# Editing a nanobody against ribosomal protein L23A

The target was 60S ribosomal protein L23A from Microsporidia, a component of the large ribosomal subunit. The site spanned a helix, several strands and nearby loops, where lysines and arginines lay among polar and aromatic side chains.

Target sequence, possibly a single domain: MDALKKNSGHSRNLVPKVPRNTPNDIILYALTTEKAARCMDQFNTLVFYVEKTSTKPEIKKAITELYGFKVKKVNTLINKHGKKAYVRFDEKDAALEIASRIGAI

Starting nanobody: QVQLVESGGGLVQPGGSLRLSCAASGFTDDDDIDTVLGWFRQAPGQGLEAVAAIFDAIGDIYYADSVKGRFTISRDNSKNTLYLQMNSLRAEDTAVYYCAALIESYDDPNDDKDYWGQGTLVTVSS

Modelled complex:
């Protein structure tokens, strides 16, 4: 067996899996709904849809790498549209600053 | 239609306690909604400030730094009532307190709605 291969079937399951967890592979887009805007303003929290298999530590790392703010906590839920992440920041007004940078406000 | 009615405000001395209640009605039990239930306040001449909130879908609770350790938000689902227990009250806690439900519908983003109560006045004064 070639050690670079990944399992995908009976005899061809050995294609190697290359890690592809860049921040842009994890963080898909920011929500700008009325509730999400309130989260930015009142709760120092950004709401994203993220890659379905991503974990809270991966999301936290990706956000910190993308925007340079320390993440206080991440909560996630899964709905019919995908995986939604609530990302709360330590620094005051970090969510608003990021939202301004990415054009979400 | 969602209706929110606050009660429990009044005049209290510094160091005292109050418990605010918010009776809620008109909620649909739709599994496709994402709701934040919370208490907000507005002091004279100030903007609106979130005090405490429950992020219902994820089970998380928020407190403003100014009230952390003194205020406790809680919910009684059997009575459909949201509470704010306010302890160790200070003069700067004087405000009109509003109960709010911030709703996002997964099925129709145009159904996002914020519902607000009429407010209950809390005055902390000696």
């Amino acid at each position: 067996m070639d050690a670079l291969k990944k399992n995908s079937g009976h005899s061809r399951n050995l294609v190697p899996k290359v890690p592809r967890n860049t921040p842009n592979d994890i963080i898909l887009y920011a929500l700008t709904t009325e509730k999400a805007a309130r989260c930015m303003d009142q709760f120092n929290t950004l709401v994203f849809y993220v890659e379905k298999t991503s974990t809270k530590p991966e999301i936290k790392k990706a956000i910190t790498e993308l925007y340079g703010f320390k993440v206080k906590k991440v909560n996630t839920l899964i709905n019919k549209h995908g995986k939604k992440a609530y990302v709360r920041f330590d620094e005051k007004d970090a969510a608003l600053e990021i939202a301004s940078r990415i054009g979400a406000i | 239609q969602v209706q929110l009615v606050e009660s429990g405000g009044g005049l209290v001395q510094p160091g005292g306690s109050l418990r605010l209640s918010c009776a809620a009605s008109g909620f649909t039990d739709d599994d496709d909604i994402d709701t934040v239930l919370g208490w907000f306040r507005q002091a004279p001449g100030q903007g609106l400030e979130a005090v405490a909130a429950i992020f219902d879908a994820i089970g998380d609770i928020y407190y403003a730094d100014s009230v952390k350790g003194r205020f406790t938000i809680s919910r009684d689902n059997s009575k459909n009532t949201l509470y704010l227990q306010m302890n160790s009250l200070r003069a700067e806690d004087t405000a009109v307190y509003y109960c709010a439900a911030l709703i996002e519908s997964y099925d129709d983003p145009n159904d996002d709605k914020d519902y607000w109560g009429q407010g209950t006045l809390v005055t902390v004064s000696s």

Residues are numbered sequentially along each chain, without an antibody numbering scheme. All structures and binding effects described here were computed, not measured.

Initially, the binder's CDR1 and CDR3 loops approached target K35, K80 and K84, its CDR2 lay across target F43 and the strands, and its framework met target R38, Q42 and F43. Each round compared an edited design with the reference, the best design so far.

## Round 1: D34G

With D34G in CDR1, predicted binding was far weaker. The aspartate had formed salt bridges with target K35 and K84 and a hydrogen bond to target Y86. Glycine has no side chain to supply these, and the variant could not be placed reliably on the target.

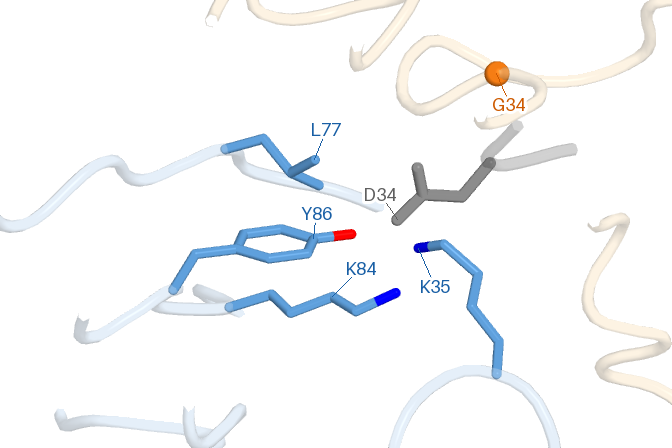
D34G is overlaid on the reference pose, with the old side chain gray, the new residue orange, and target K35, K84 and Y86 blue. These views use one predicted model apiece and draw its polar contacts as dashes; the description keeps to bonds found in a majority of the models.

## Round 2: Y62R

The CDR2 edit Y62R sharply lowered predicted affinity. Tyrosine had hydrogen-bonded to the backbone of target Q42 and rested against target F43 and R88. Arginine's contacts were uncertain, but it plausibly gave up the ring's fit while bringing positive charge close to target R88.

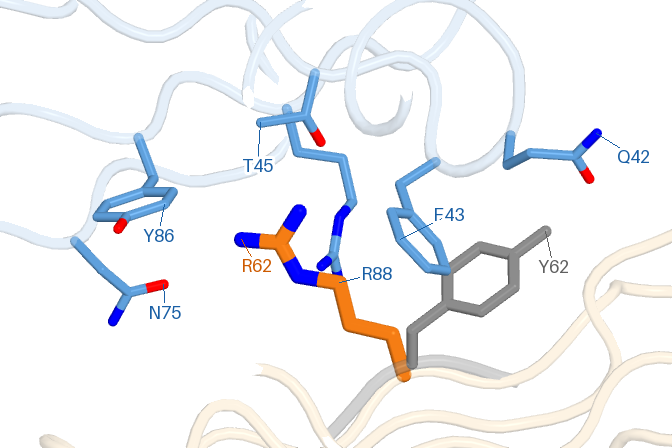
Y62R is overlaid on the reference pose beside target Q42, F43 and R88.

## Round 3: D60Y

D60Y, also in CDR2, was predicted to bind much worse. The aspartate had paired with target K73 and R88 and touched target N75. No dependable pose emerged, perhaps because a bulky, neutral ring could not balance those positive charges.

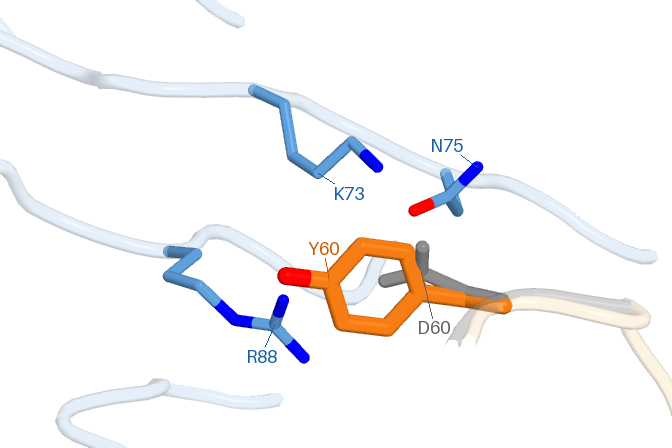
D60Y is superimposed on the reference pose near target K73, N75 and R88.

## Round 4: E104Y

By the model, E104Y in CDR3 was far less likely to bind. Glutamate had lain against target T33 and formed salt bridges with target K35 and K84. Tyrosine's placement was unreliable, and the missing charge was a likely cause of the decline.

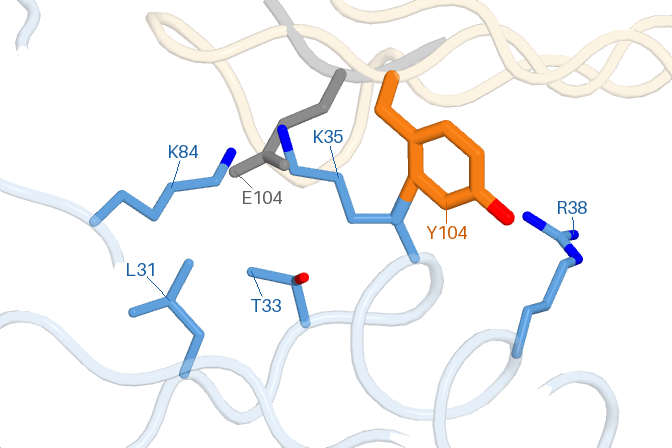
E104Y is shown with target T33, K35, R38 and K84.

## Round 5: D60N

Predicted affinity decreased steeply with D60N, and the binding geometry was left unresolved. Asparagine is nearly the size of aspartate but cannot form its salt bridges to target K73 and R88. Lost charge could therefore explain both edits at this position, whereas bulk could not.

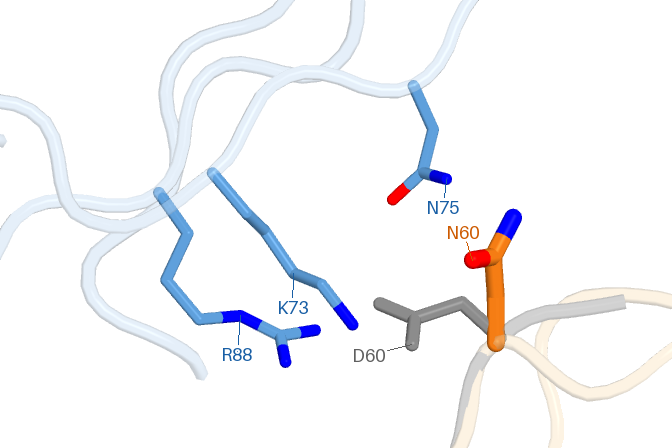
D60N is overlaid on the reference pose beside target K73, N75 and R88.

## Round 6: D32W

The CDR1 edit D32W made predicted binding much weaker. The aspartate had formed a salt bridge with target K80, while tryptophan yielded no trustworthy arrangement. This edit alone could not separate the loss of charge from the cost of a large ring.

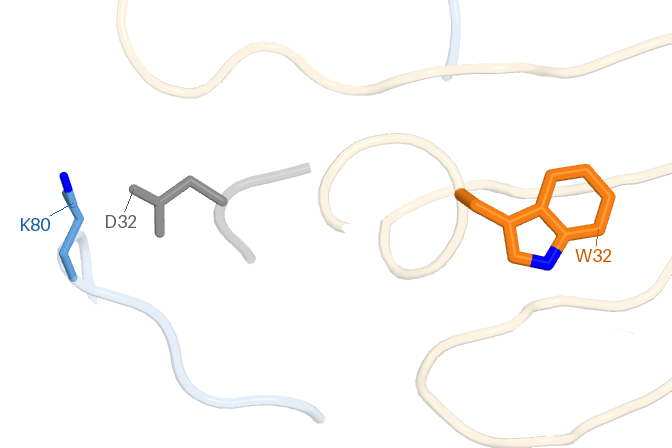
D32W is superimposed on the reference pose near target K80.

## Round 7: E104W

E104W was predicted to bind far worse, with no clear position on the target. Like tyrosine, tryptophan offered an aromatic surface, which apparently could not replace glutamate's attraction to target K35 and K84.

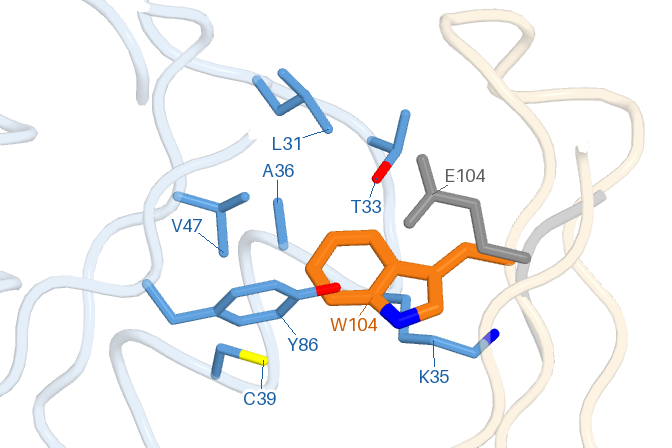
E104W appears with target T33, K35, C39 and Y86.

## Round 8: D34W

With D34W, predicted affinity was much lower, and the new contacts could not be established. Both a tiny and a large replacement had now fared poorly here, suggesting that target K35, K84 and Y86 favored the carboxylate itself.

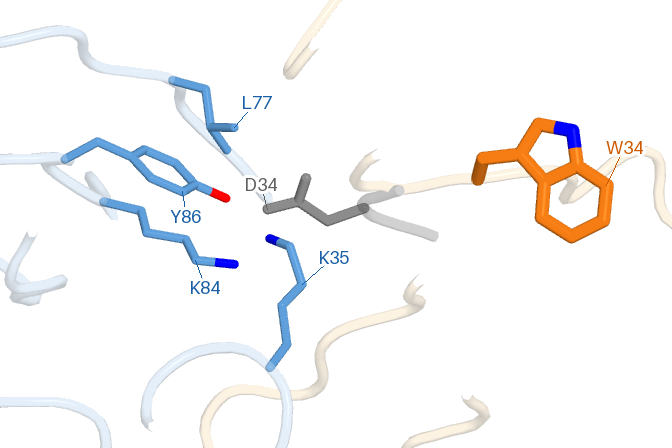
D34W is overlaid on the reference pose among target K35, K84 and Y86.

## Round 9: D34Q

D34Q left the design far less likely to bind, by the model, and its pose was uncertain. Glutamine could in principle still hydrogen-bond to target Y86, but it could not form salt bridges with target K35 and K84. Every replacement at this position had removed the negative charge.

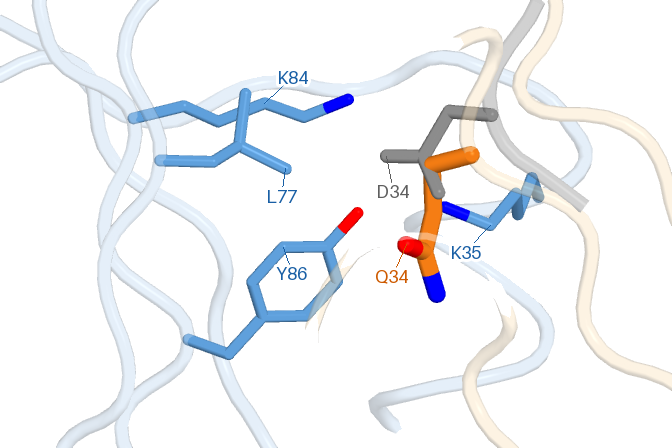
D34Q is superimposed on the reference pose near target K35, K84 and Y86.

## Round 10: L102D

L102D in CDR3 greatly decreased predicted affinity. Leucine had leaned against target R38. Although aspartate can pair with arginine, no reliable complex resulted. The position probably needed nonpolar contact, and partly burying a carboxylate costs it favorable interactions with water.

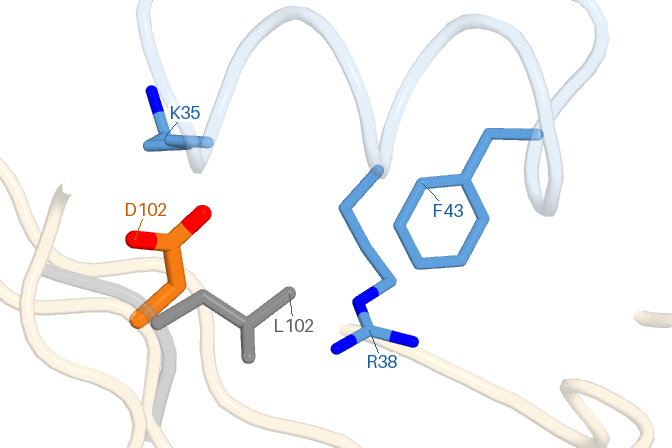
L102D is overlaid on the reference pose beside target K35, R38 and F43.

## Round 11: V36D

Predicted binding was far weaker for V36D in CDR1. Valine had nestled against target K35 and F43, whereas aspartate's contacts remained unclear. A charged group was presumably a poor match for the phenyl ring and the lysine's hydrocarbon stem.

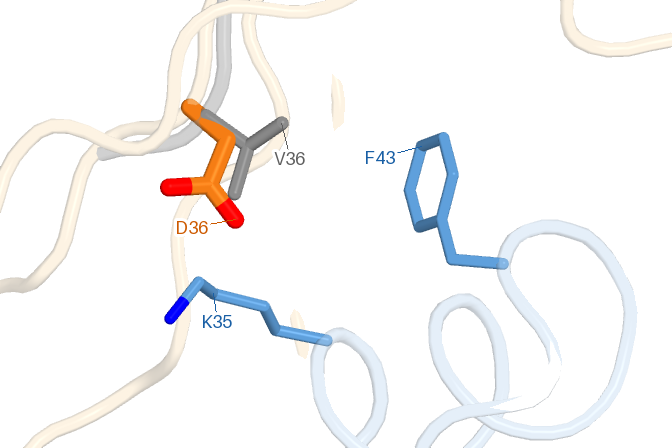
V36D is superimposed on the reference pose near target K35 and F43.

## Round 12: E104Q

E104Q gave much lower predicted affinity and no dependable pose. Glutamine preserves glutamate's length and approximate shape, so this was the clearest indication that charge pairing with target K35 and K84 mattered here. The starting design was still the reference.

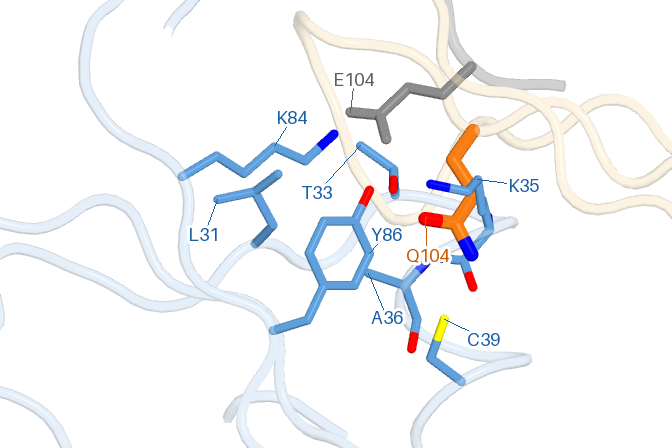
E104Q is overlaid on the reference pose among target T33, K35 and K84.

## Round 13: D114E

D114E in CDR3 increased predicted affinity. Aspartate had formed a salt bridge with target R38 while pressing against the like-charged target E34. The longer glutamate kept the bridge without that close approach, probably easing repulsion.

Elsewhere, binder D34 gained a backbone hydrogen bond to target K35, and binder D112 gained hydrogen bonds to target T33 and the backbone of target E34. These may also have contributed. The edit was carried forward into the new reference.

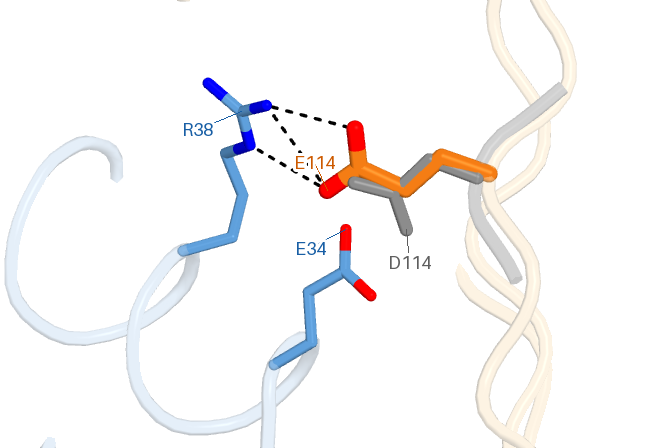
D114E is shown with target E34 and R38.

## Round 14: V36I

Adding V36I made predicted binding stronger. Isoleucine touched the same target residues as valine, K35 and F43, so the contacts alone did not explain the gain. Its extra carbon may have filled the space more snugly, consistent with the nonpolar preference suggested by V36D. The reference now carried V36I/D114E.

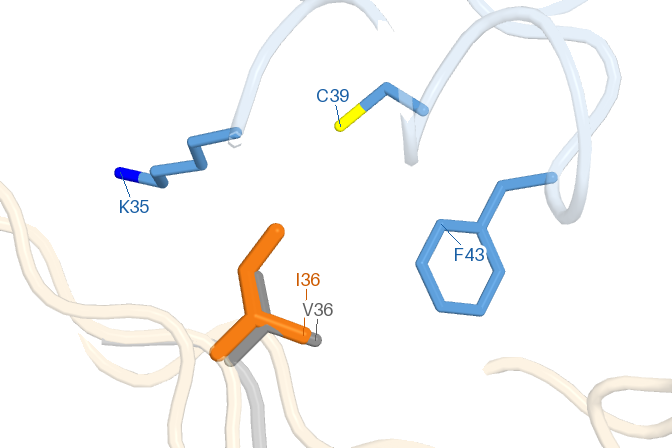
V36I appears with target K35, C39 and F43.

## Round 15: Y106L

Predicted affinity was essentially unchanged by Y106L in CDR3. In the reference, tyrosine only grazed target K80 and H81. Leucine rested against target H81 and made a backbone hydrogen bond to it, but this brought no clear benefit, and the edit was not kept.

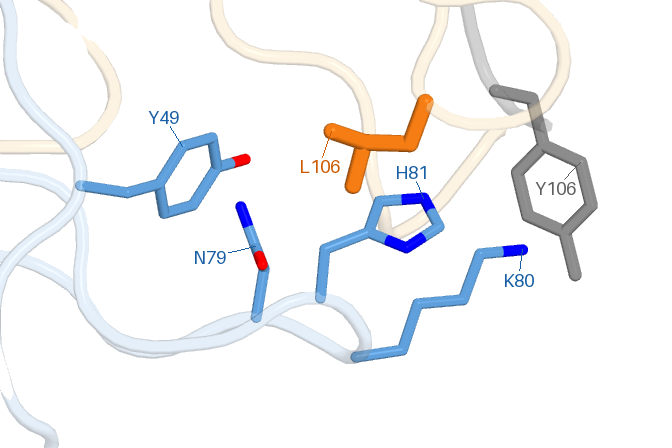
Y106L is shown with target N79, K80 and H81.

## Round 16: D112R

The CDR3 edit D112R was predicted to bind far worse. Despite the nearby charge of target E34, aspartate had hydrogen-bonded to target T33 and the backbone of target E34 and K35. Backbone NH groups at the start of a helix suit a small, negative acceptor. Arginine probably could not fill that role, though its placement was unresolved.

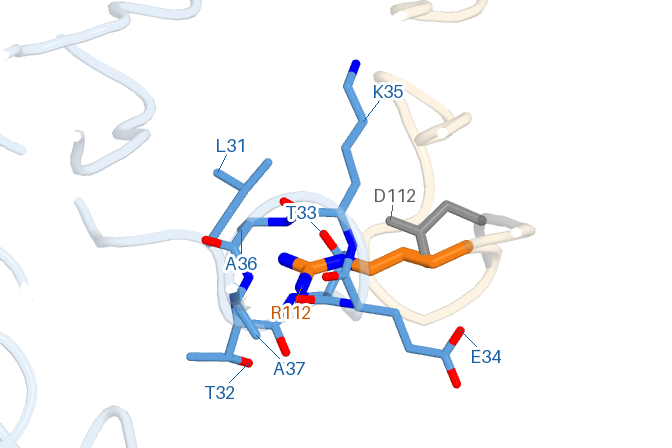
D112R is overlaid on the reference pose beside target T33, E34 and K35.

## Round 17: F55L

F55L in CDR2 lowered predicted affinity by a wide margin. Phenylalanine had sat against target F43 and Y86, and the leucine variant had no well-defined pose. Hydrophobicity alone seemed insufficient, as the smaller, branched side chain lacks a ring's broad surface.

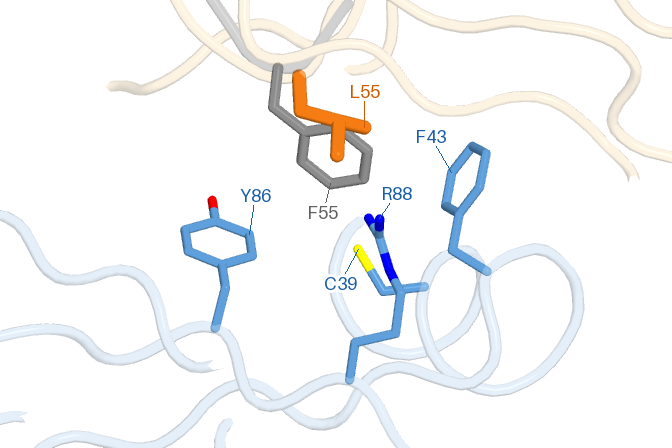
F55L is superimposed on the reference pose near target F43 and Y86.

## Round 18: Y62R

Repeated on the V36I/D114E reference, Y62R again gave far weaker predicted binding. Tyrosine had retained its contacts with target Q42, F43 and R88, and arginine again could not be placed reliably. The gains elsewhere evidently did not compensate.

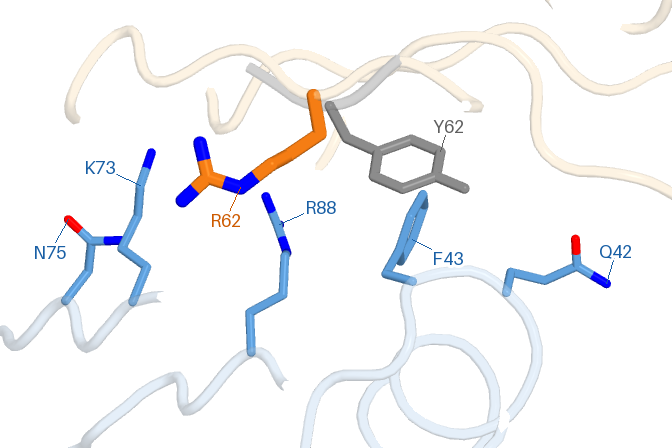
Y62R is overlaid on the reference pose among target Q42, F43, K73 and R88.

## Round 19: P109K

With P109K in CDR3, predicted affinity decreased, and the reference stood. Proline had touched target H81, whereas lysine found no consistent partner. Binder D112 no longer sat close to the like charge of target E34, but losing proline's contact, or its stiffening of the loop, may have outweighed that relief.

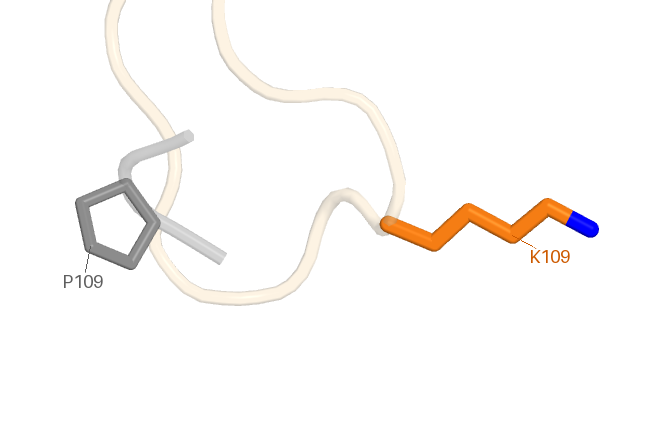
P109K is shown with the reference binder overlaid on the new pose and no target residue near enough to draw.

## The final design and what the target wants

The best design carried V36I/D114E and was predicted to bind far better than the start, with moderate confidence in its modelled interface.

Final sequence: QVQLVESGGGLVQPGGSLRLSCAASGFTDDDDIDTILGWFRQAPGQGLEAVAAIFDAIGDIYYADSVKGRFTISRDNSKNTLYLQMNSLRAEDTAVYYCAALIESYDDPNDDKEYWGQGTLVTVSS

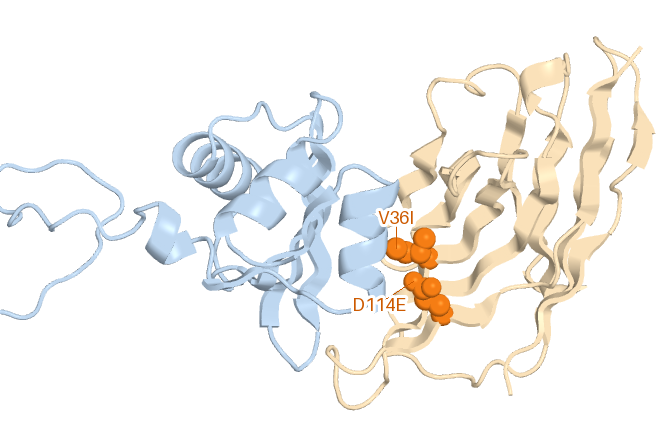
The whole complex shows the target in pale blue and the binder in pale orange, with the V36I/D114E side chains as orange spheres.

The predictions favored acidic side chains facing the target's basic ones: binder D34 and E104 at target K35 and K84, and binder D60 at target K73 and R88. Glutamate was preferred to aspartate at binder position 114, opposite target R38, while binder D112 suited the start of the target helix. Binder D32 was favored over tryptophan, although its salt bridge was absent from the final interface.

Around target F43, they favored isoleucine at binder position 36 and the aromatic rings of binder F55 and Y62, with binder L102 against target R38 nearby. Binder framework residues F40, L48 and A50 also met target Q42 but were never varied. Beside target H81, binder position 106 tolerated leucine, while position 109 did better with proline than with lysine.

The predictions argued against neutralizing the acids at binder positions 34, 60 and 104, even with similar amides, and against arginine at 62 or 112. They also disfavored aspartate at the nonpolar positions 36 and 102, so even on this basic surface, negative charge appeared to help only in the right places.